# A minibinder against ribulose-phosphate 3-epimerase

The starting design is a helical, 81-residue minibinder that sits across a loop-rich surface of its target, ribulose-phosphate 3-epimerase.

Target sequence: MPRSTWAPCADAVLLAPSMLAADFGNLASEARALEDSGAERLHVDVMDGVFVPNFTFGTDAVRCLRKATDLPLELHLMIVKPERHLETFAEAGADGITVHYEASPHLHRTLTRIRDLDCRAGAAINPSTPASCLDDVLEGCDLALVMTINPGFGGQRLIQRTLSKVARVRAEVERQGLSTEIEVDGGVDASNARSCVDAGANVLVAGTAVFGHADGPAAGGRQVLAAAAGSPAGE

Starting design: GYDFPNLDLSKMSNQEAQAAFMEFLRRFAETGTFDEEVFLRFYRRLFGNSKEFLFSYLDMLEGAIPGLDEEKVQALKRVVQ

Binder helices 1 and 2 gather around target Phe55, while helix 3 stretches between target Asp60 and Asp48. Residues belong to the binder unless labelled as the target's. Every structure and effect on binding described here comes from computation, not experiment. Each round modifies the reference, the best design so far.

## Round 1: p.Ser50Arg, p.Glu52Arg

Loop residue Ser50 has no steady target contact, and Glu52 in helix 3 grazes target Asp60. With arginine at both positions, the binder is predicted to bind far more loosely. No reliable pose emerges, a loss these sparse contacts do not explain.

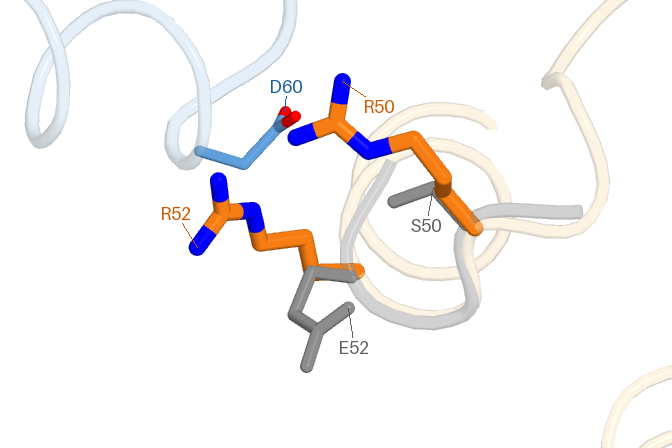
p.Ser50Arg and p.Glu52Arg overlaid on the reference pose near target Asp60, with old side chains gray, new ones orange and target residues blue. Only one of the repeated predictions is pictured each time, with dashes for its possible hydrogen bonds; some don't hold up in repeat predictions, and the text doesn't count them.

## Round 2: p.Gln18Val, p.Met22His, p.Met60Leu

In helix 1, Gln18 hydrogen-bonds to target Asn54 and the target Phe55 backbone, and Met22 rests on target Gly49. Met60 in helix 3 nestles among target Val46, Asp48, Ile79 and His85. The variant is modelled to bind much less strongly than the reference, without a dependable pose. Valine cannot reproduce glutamine's side-chain hydrogen bonds, though any of the three substitutions may contribute.

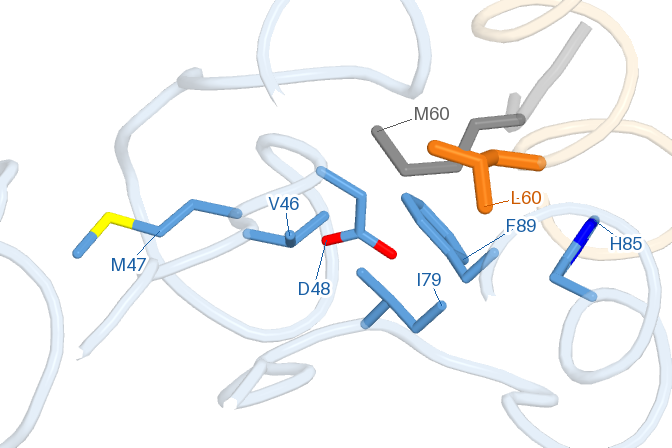
p.Met60Leu among target Val46, Asp48, Ile79 and His85.

## Round 3: p.Met22Tyr, p.Leu46Phe

Met22 contacts target Gly49, and Leu46 in helix 2 contacts target Phe55. Making both aromatic greatly hurts predicted binding. The binder's placement becomes uncertain, perhaps because the rings crowd this target loop.

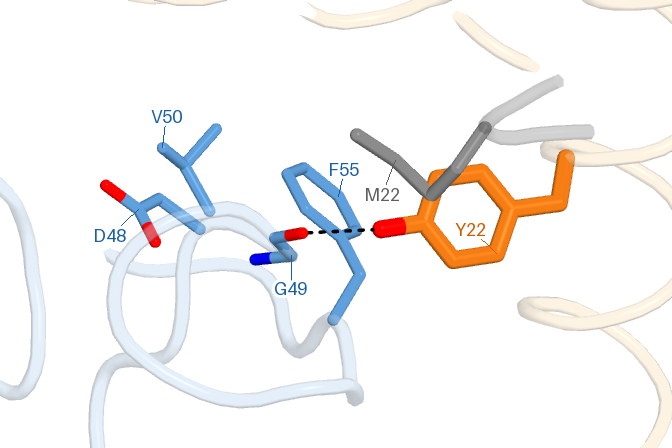
p.Met22Tyr beside target Gly49 and Phe55.

## Round 4: p.Phe53Tyr, p.Phe55Tyr, p.Ala75Glu

Phe53 in helix 3 leans on target Asp60, while the binder's own Phe55 and Ala75, in helices 3 and 4, lack steady contacts. The variant is expected to show far weaker binding. No convincing complex results; burying a new hydroxyl could be costly, but the cause is not isolated.

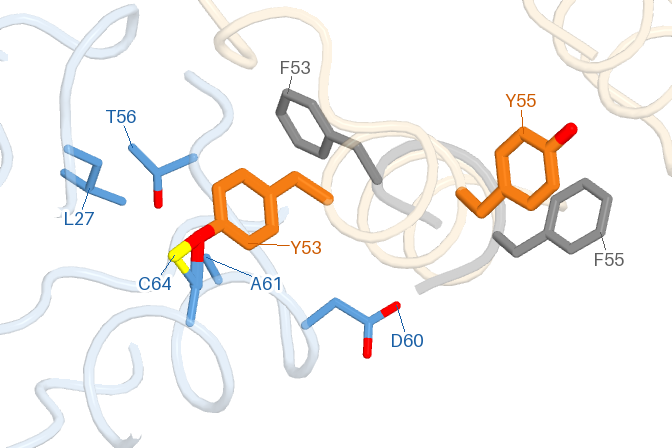
p.Phe53Tyr and p.Phe55Tyr near target Thr56, Asp60 and Ala61.

## Round 5: p.Gln15His, p.Glu62Asp

Gln15 in helix 1 lies against target Phe153, and loop residue Glu62 has no steady partner. The prediction is probably no real difference in affinity, so the starting design remains the reference. Asp62 forms a salt bridge and a backbone hydrogen bond with target Arg84 and meets target His85, while His15 only brushes target Pro53 and Asn54. Gains and losses may cancel.

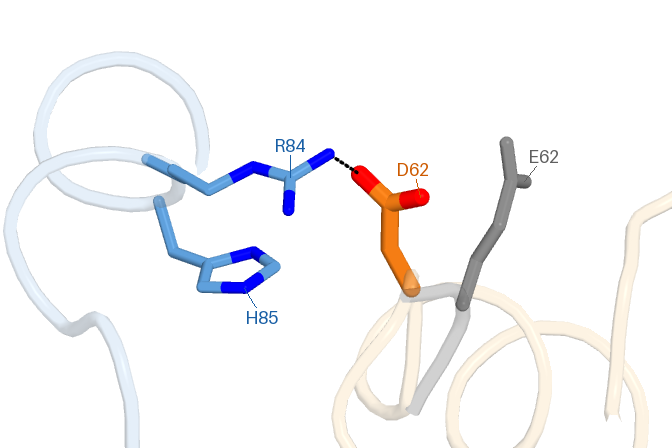
p.Glu62Asp beside target Arg84 and His85.

## Round 6: p.Met60Lys, p.Ile65Lys

Met60 touches nonpolar target Val46 and Ile79, and loop residue Ile65 skims target Val50. Incorporating two lysines sharply reduces computed affinity. The pose is unresolved, plausibly because these hydrophobic surfaces cannot repay the cost of stripping water from a charge.

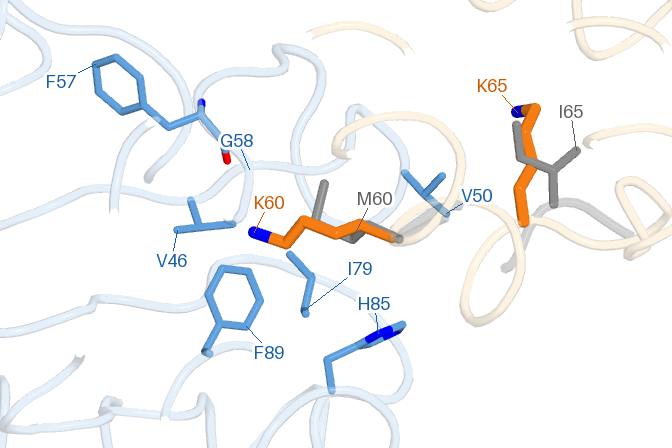
p.Met60Lys and p.Ile65Lys overlaid on the reference pose near target Val46, Val50 and Ile79.

## Round 7: p.Met22Asn, p.Glu52Lys, p.Met60Arg

Met22 covers target Gly49, Glu52 grazes target Asp60, and Met60 occupies the patch around target Ile79. This variant is predicted to bind more loosely. It has no reliable pose, and trading two methionines for polar side chains may sacrifice hydrophobic packing.

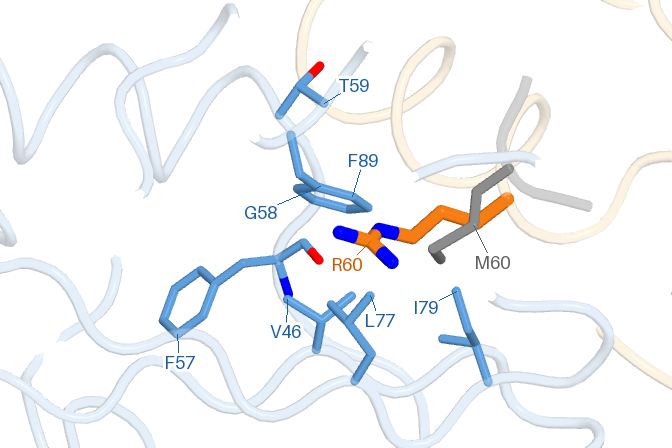
p.Met60Arg overlaid on the reference pose near target Val46, Ile79 and Phe89.

## Round 8: p.Ser50Arg, p.Tyr57Phe, p.Glu62Asp

Tyr57 in helix 3 lies against target Asp48 and Phe55 and hydrogen-bonds to the former's backbone; Ser50 and Glu62 lack steady contacts. The variant is modelled to bind more strongly and becomes the reference.

Phe57 keeps the packing without the hydrogen bond, suggesting that the ring matters more than the hydroxyl. The Asp62 backbone bonds to target Arg84, Glu52 settles against target Asp60, and Arg50 finds no steady partner. No substitution can be credited alone.

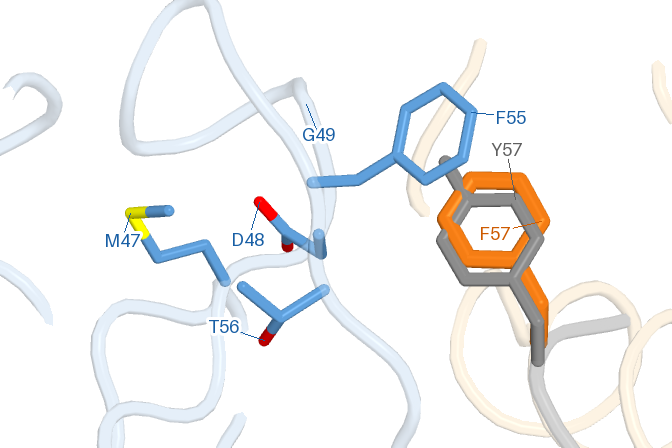
p.Tyr57Phe beside target Asp48 and Phe55.

## Round 9: p.Asn6Lys, p.Gln15His

Loop residue Asn6 makes no steady contact, while Gln15 now touches target Asn54 and Phe153. The pair helps predicted binding and is carried forward. His15 retains both contacts, reaches target Pro53 and hydrogen-bonds to target Asn54, whereas Lys6 stays unengaged. Histidine fits more closely than in round 5, so any benefit may depend on the surrounding sequence.

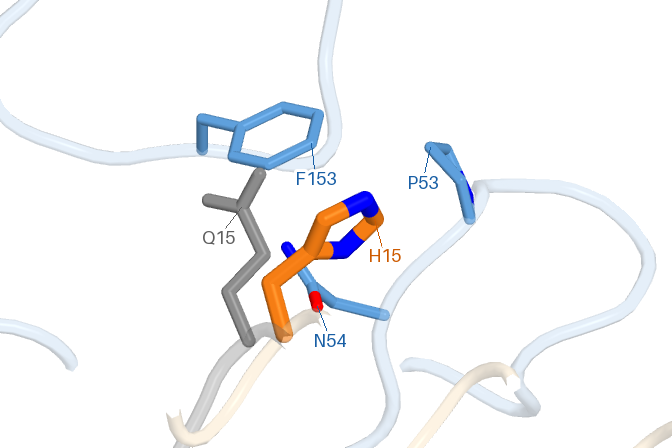
p.Gln15His beside target Pro53, Asn54 and Phe153.

## Round 10: p.Ser56Gly, p.Asp59Asn

In helix 3, Ser56 touches and hydrogen-bonds to target Asp60, and Asp59 brushes target His85. The variant is expected to bind far more weakly. Gly56 only skims target Gly58 and Asp60, and Asn59 has no steady contact. His15 also loses target Pro53, and Met60 loses target Ile79 and His85, suggesting that glycine loosens the helix and shifts the binder.

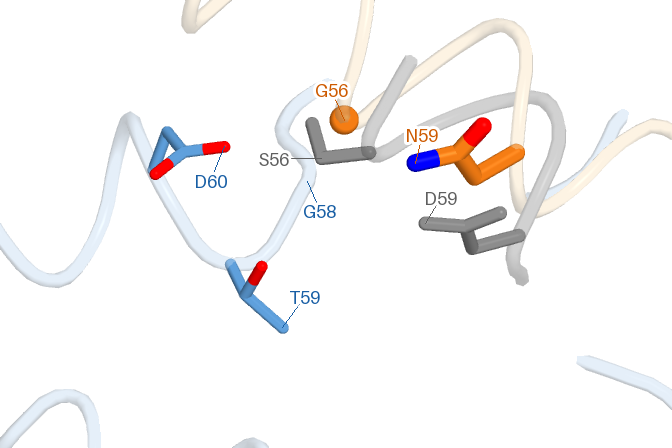
p.Ser56Gly and p.Asp59Asn near target Gly58, Thr59 and Asp60.

## Round 11: p.Leu46Pro, p.Phe57Tyr, p.Met60Ser

Leu46 lightly touches target Phe55 and Phe57. Binder Phe57 meets target Asp48 and Phe55, and Met60 meets target Val46, Asp48, Ile79 and His85. The prediction points to a large loss in affinity, with no trustworthy pose. Proline may disrupt helix 2, and serine is probably too small to replace methionine.

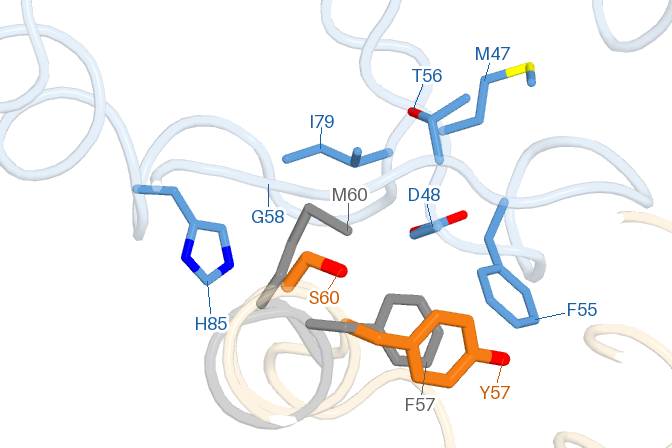
p.Met60Ser and p.Phe57Tyr overlaid on the reference pose near target Asp48, Phe55 and Ile79.

## Round 12: p.Leu61Ala, p.Gly63Pro

Leu61 ends helix 3 against target Asp48, and the backbone of loop residue Gly63 hydrogen-bonds to target Lys81. Incorporating both substitutions greatly reduces computed affinity. The complex is poorly defined; alanine may give up packing while proline distorts the turn.

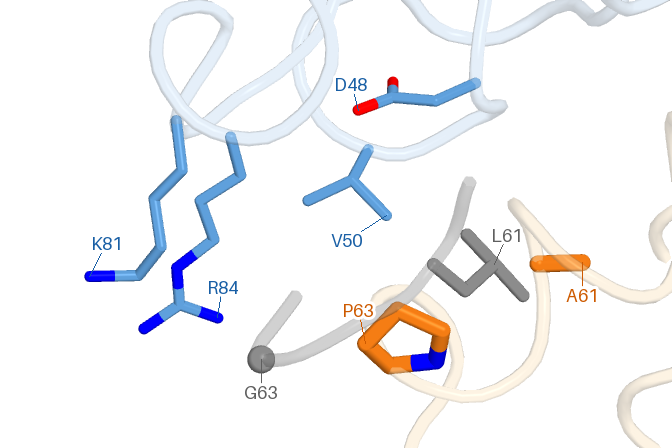
p.Gly63Pro and p.Leu61Ala near target Asp48 and Lys81.

## Round 13: p.Asn49Asp, p.Leu68Phe

Asn49 and Leu68 lie in loops without steady target contacts. The variant is predicted to bind more tightly and becomes the reference. Neither new residue engages the target, so contacts leave the gain unexplained.

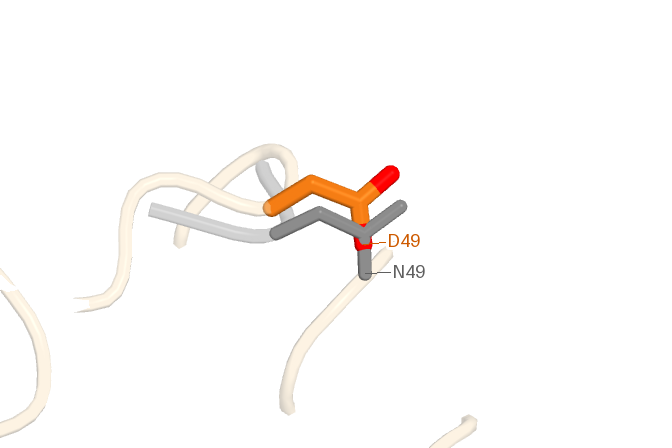
p.Asn49Asp, with no target residue close enough to draw.

## Round 14: p.Glu36Arg, p.Glu52Arg

Glu36 in helix 2 has no steady partner, and Glu52 only grazes target Asp60. The variant is modelled to bind about as strongly as the reference and is not kept. Arg52 lies against target Asp60 in a salt bridge, which may be worth little where water competes for the charges.

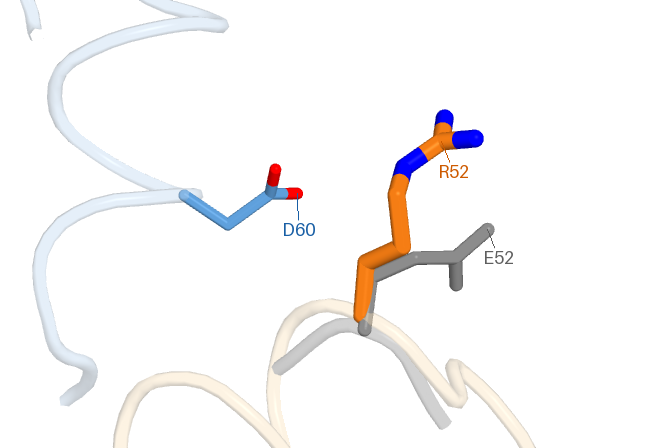
p.Glu52Arg beside target Asp60.

## Round 15: p.Val38Ile, p.Lys51Pro, p.Phe53Tyr

Val38 in helix 2 and Lys51 in helix 3 lack steady contacts, while Phe53 rests on target Phe57, Asp60 and Ala61. Together, the substitutions hurt predicted binding. Tyr53 loses target Ala61, although Ser56 gains a hydrogen bond to target Asp60. The added hydroxyl may fit poorly, consistent with round 4, or proline may disturb the helix.

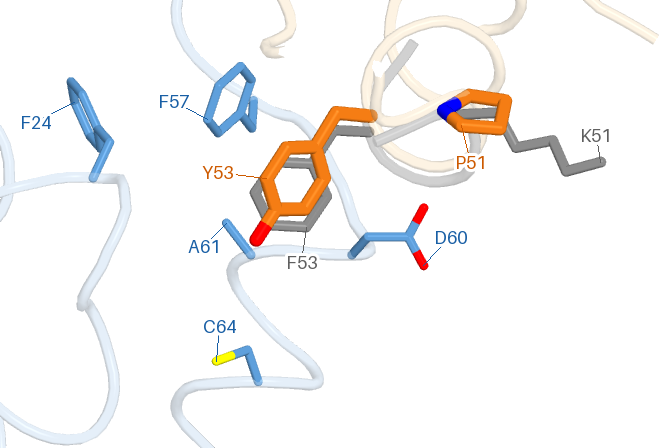
p.Phe53Tyr and p.Lys51Pro near target Phe57, Asp60 and Ala61.

## Round 16: p.Glu52Lys, p.Ala64Asp

Glu52 brushes target Asp60, and loop residue Ala64 skims target Val50 and Val80. Much weaker binding is expected, and no reliable pose emerges. Since position 52 accepts a positive charge in round 14, a carboxylate beside two valines is the likelier cause.

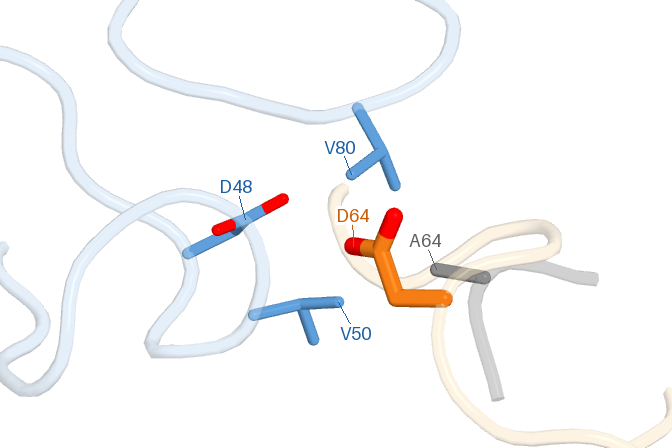
p.Ala64Asp overlaid on the reference pose near target Asp48, Val50 and Val80.

## The resulting design

The best design comes from round 13 and is predicted to bind far better than the start. It carries p.Asn6Lys, p.Gln15His, p.Asn49Asp, p.Ser50Arg, p.Tyr57Phe, p.Glu62Asp and p.Leu68Phe. In its confidently modelled interface, Arg50 hydrogen-bonds to the backbone of target Phe24.

Final sequence: GYDFPKLDLSKMSNHEAQAAFMEFLRRFAETGTFDEEVFLRFYRRLFGDRKEFLFSFLDMLDGAIPGFDEEKVQALKRVVQ

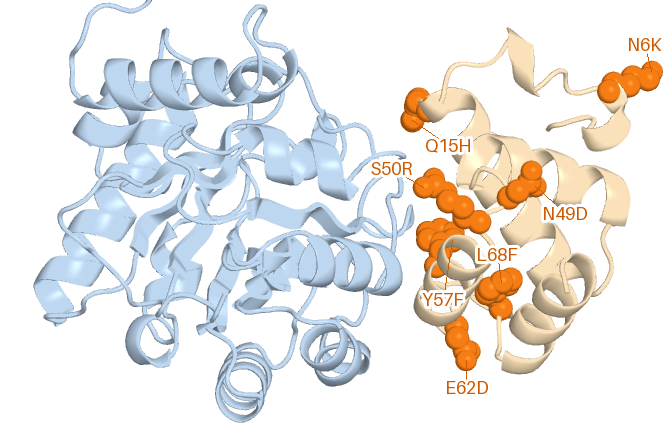
The final complex, with the target pale blue, the binder pale orange and side chains that differ from the start as orange spheres.

## What this target wants

The predictions favor nonpolar packing around target Phe55, supplied by binder Phe21, Met22, Phe47 and Phe57. Helix 3 extends this surface with Phe53 against target Phe57 and Ala61, Met60 against target Val46 and Ile79, and Leu61 against target Asp48. Hydrogen bonds complement the packing: His15 reaches target Asn54, Gln18 the target Phe55 backbone, and the Gly63 backbone target Lys81. A small serine appears to suit position 56.

Because substitutions always come in groups, individual preferences remain inferences. The predictions favor keeping methionine at 22 and 60 and phenylalanine at 53, and avoiding charges at 64 and 65, new glycines or prolines in the contacting helices, and proline at 63. An extra salt bridge does not by itself ensure stronger predicted binding.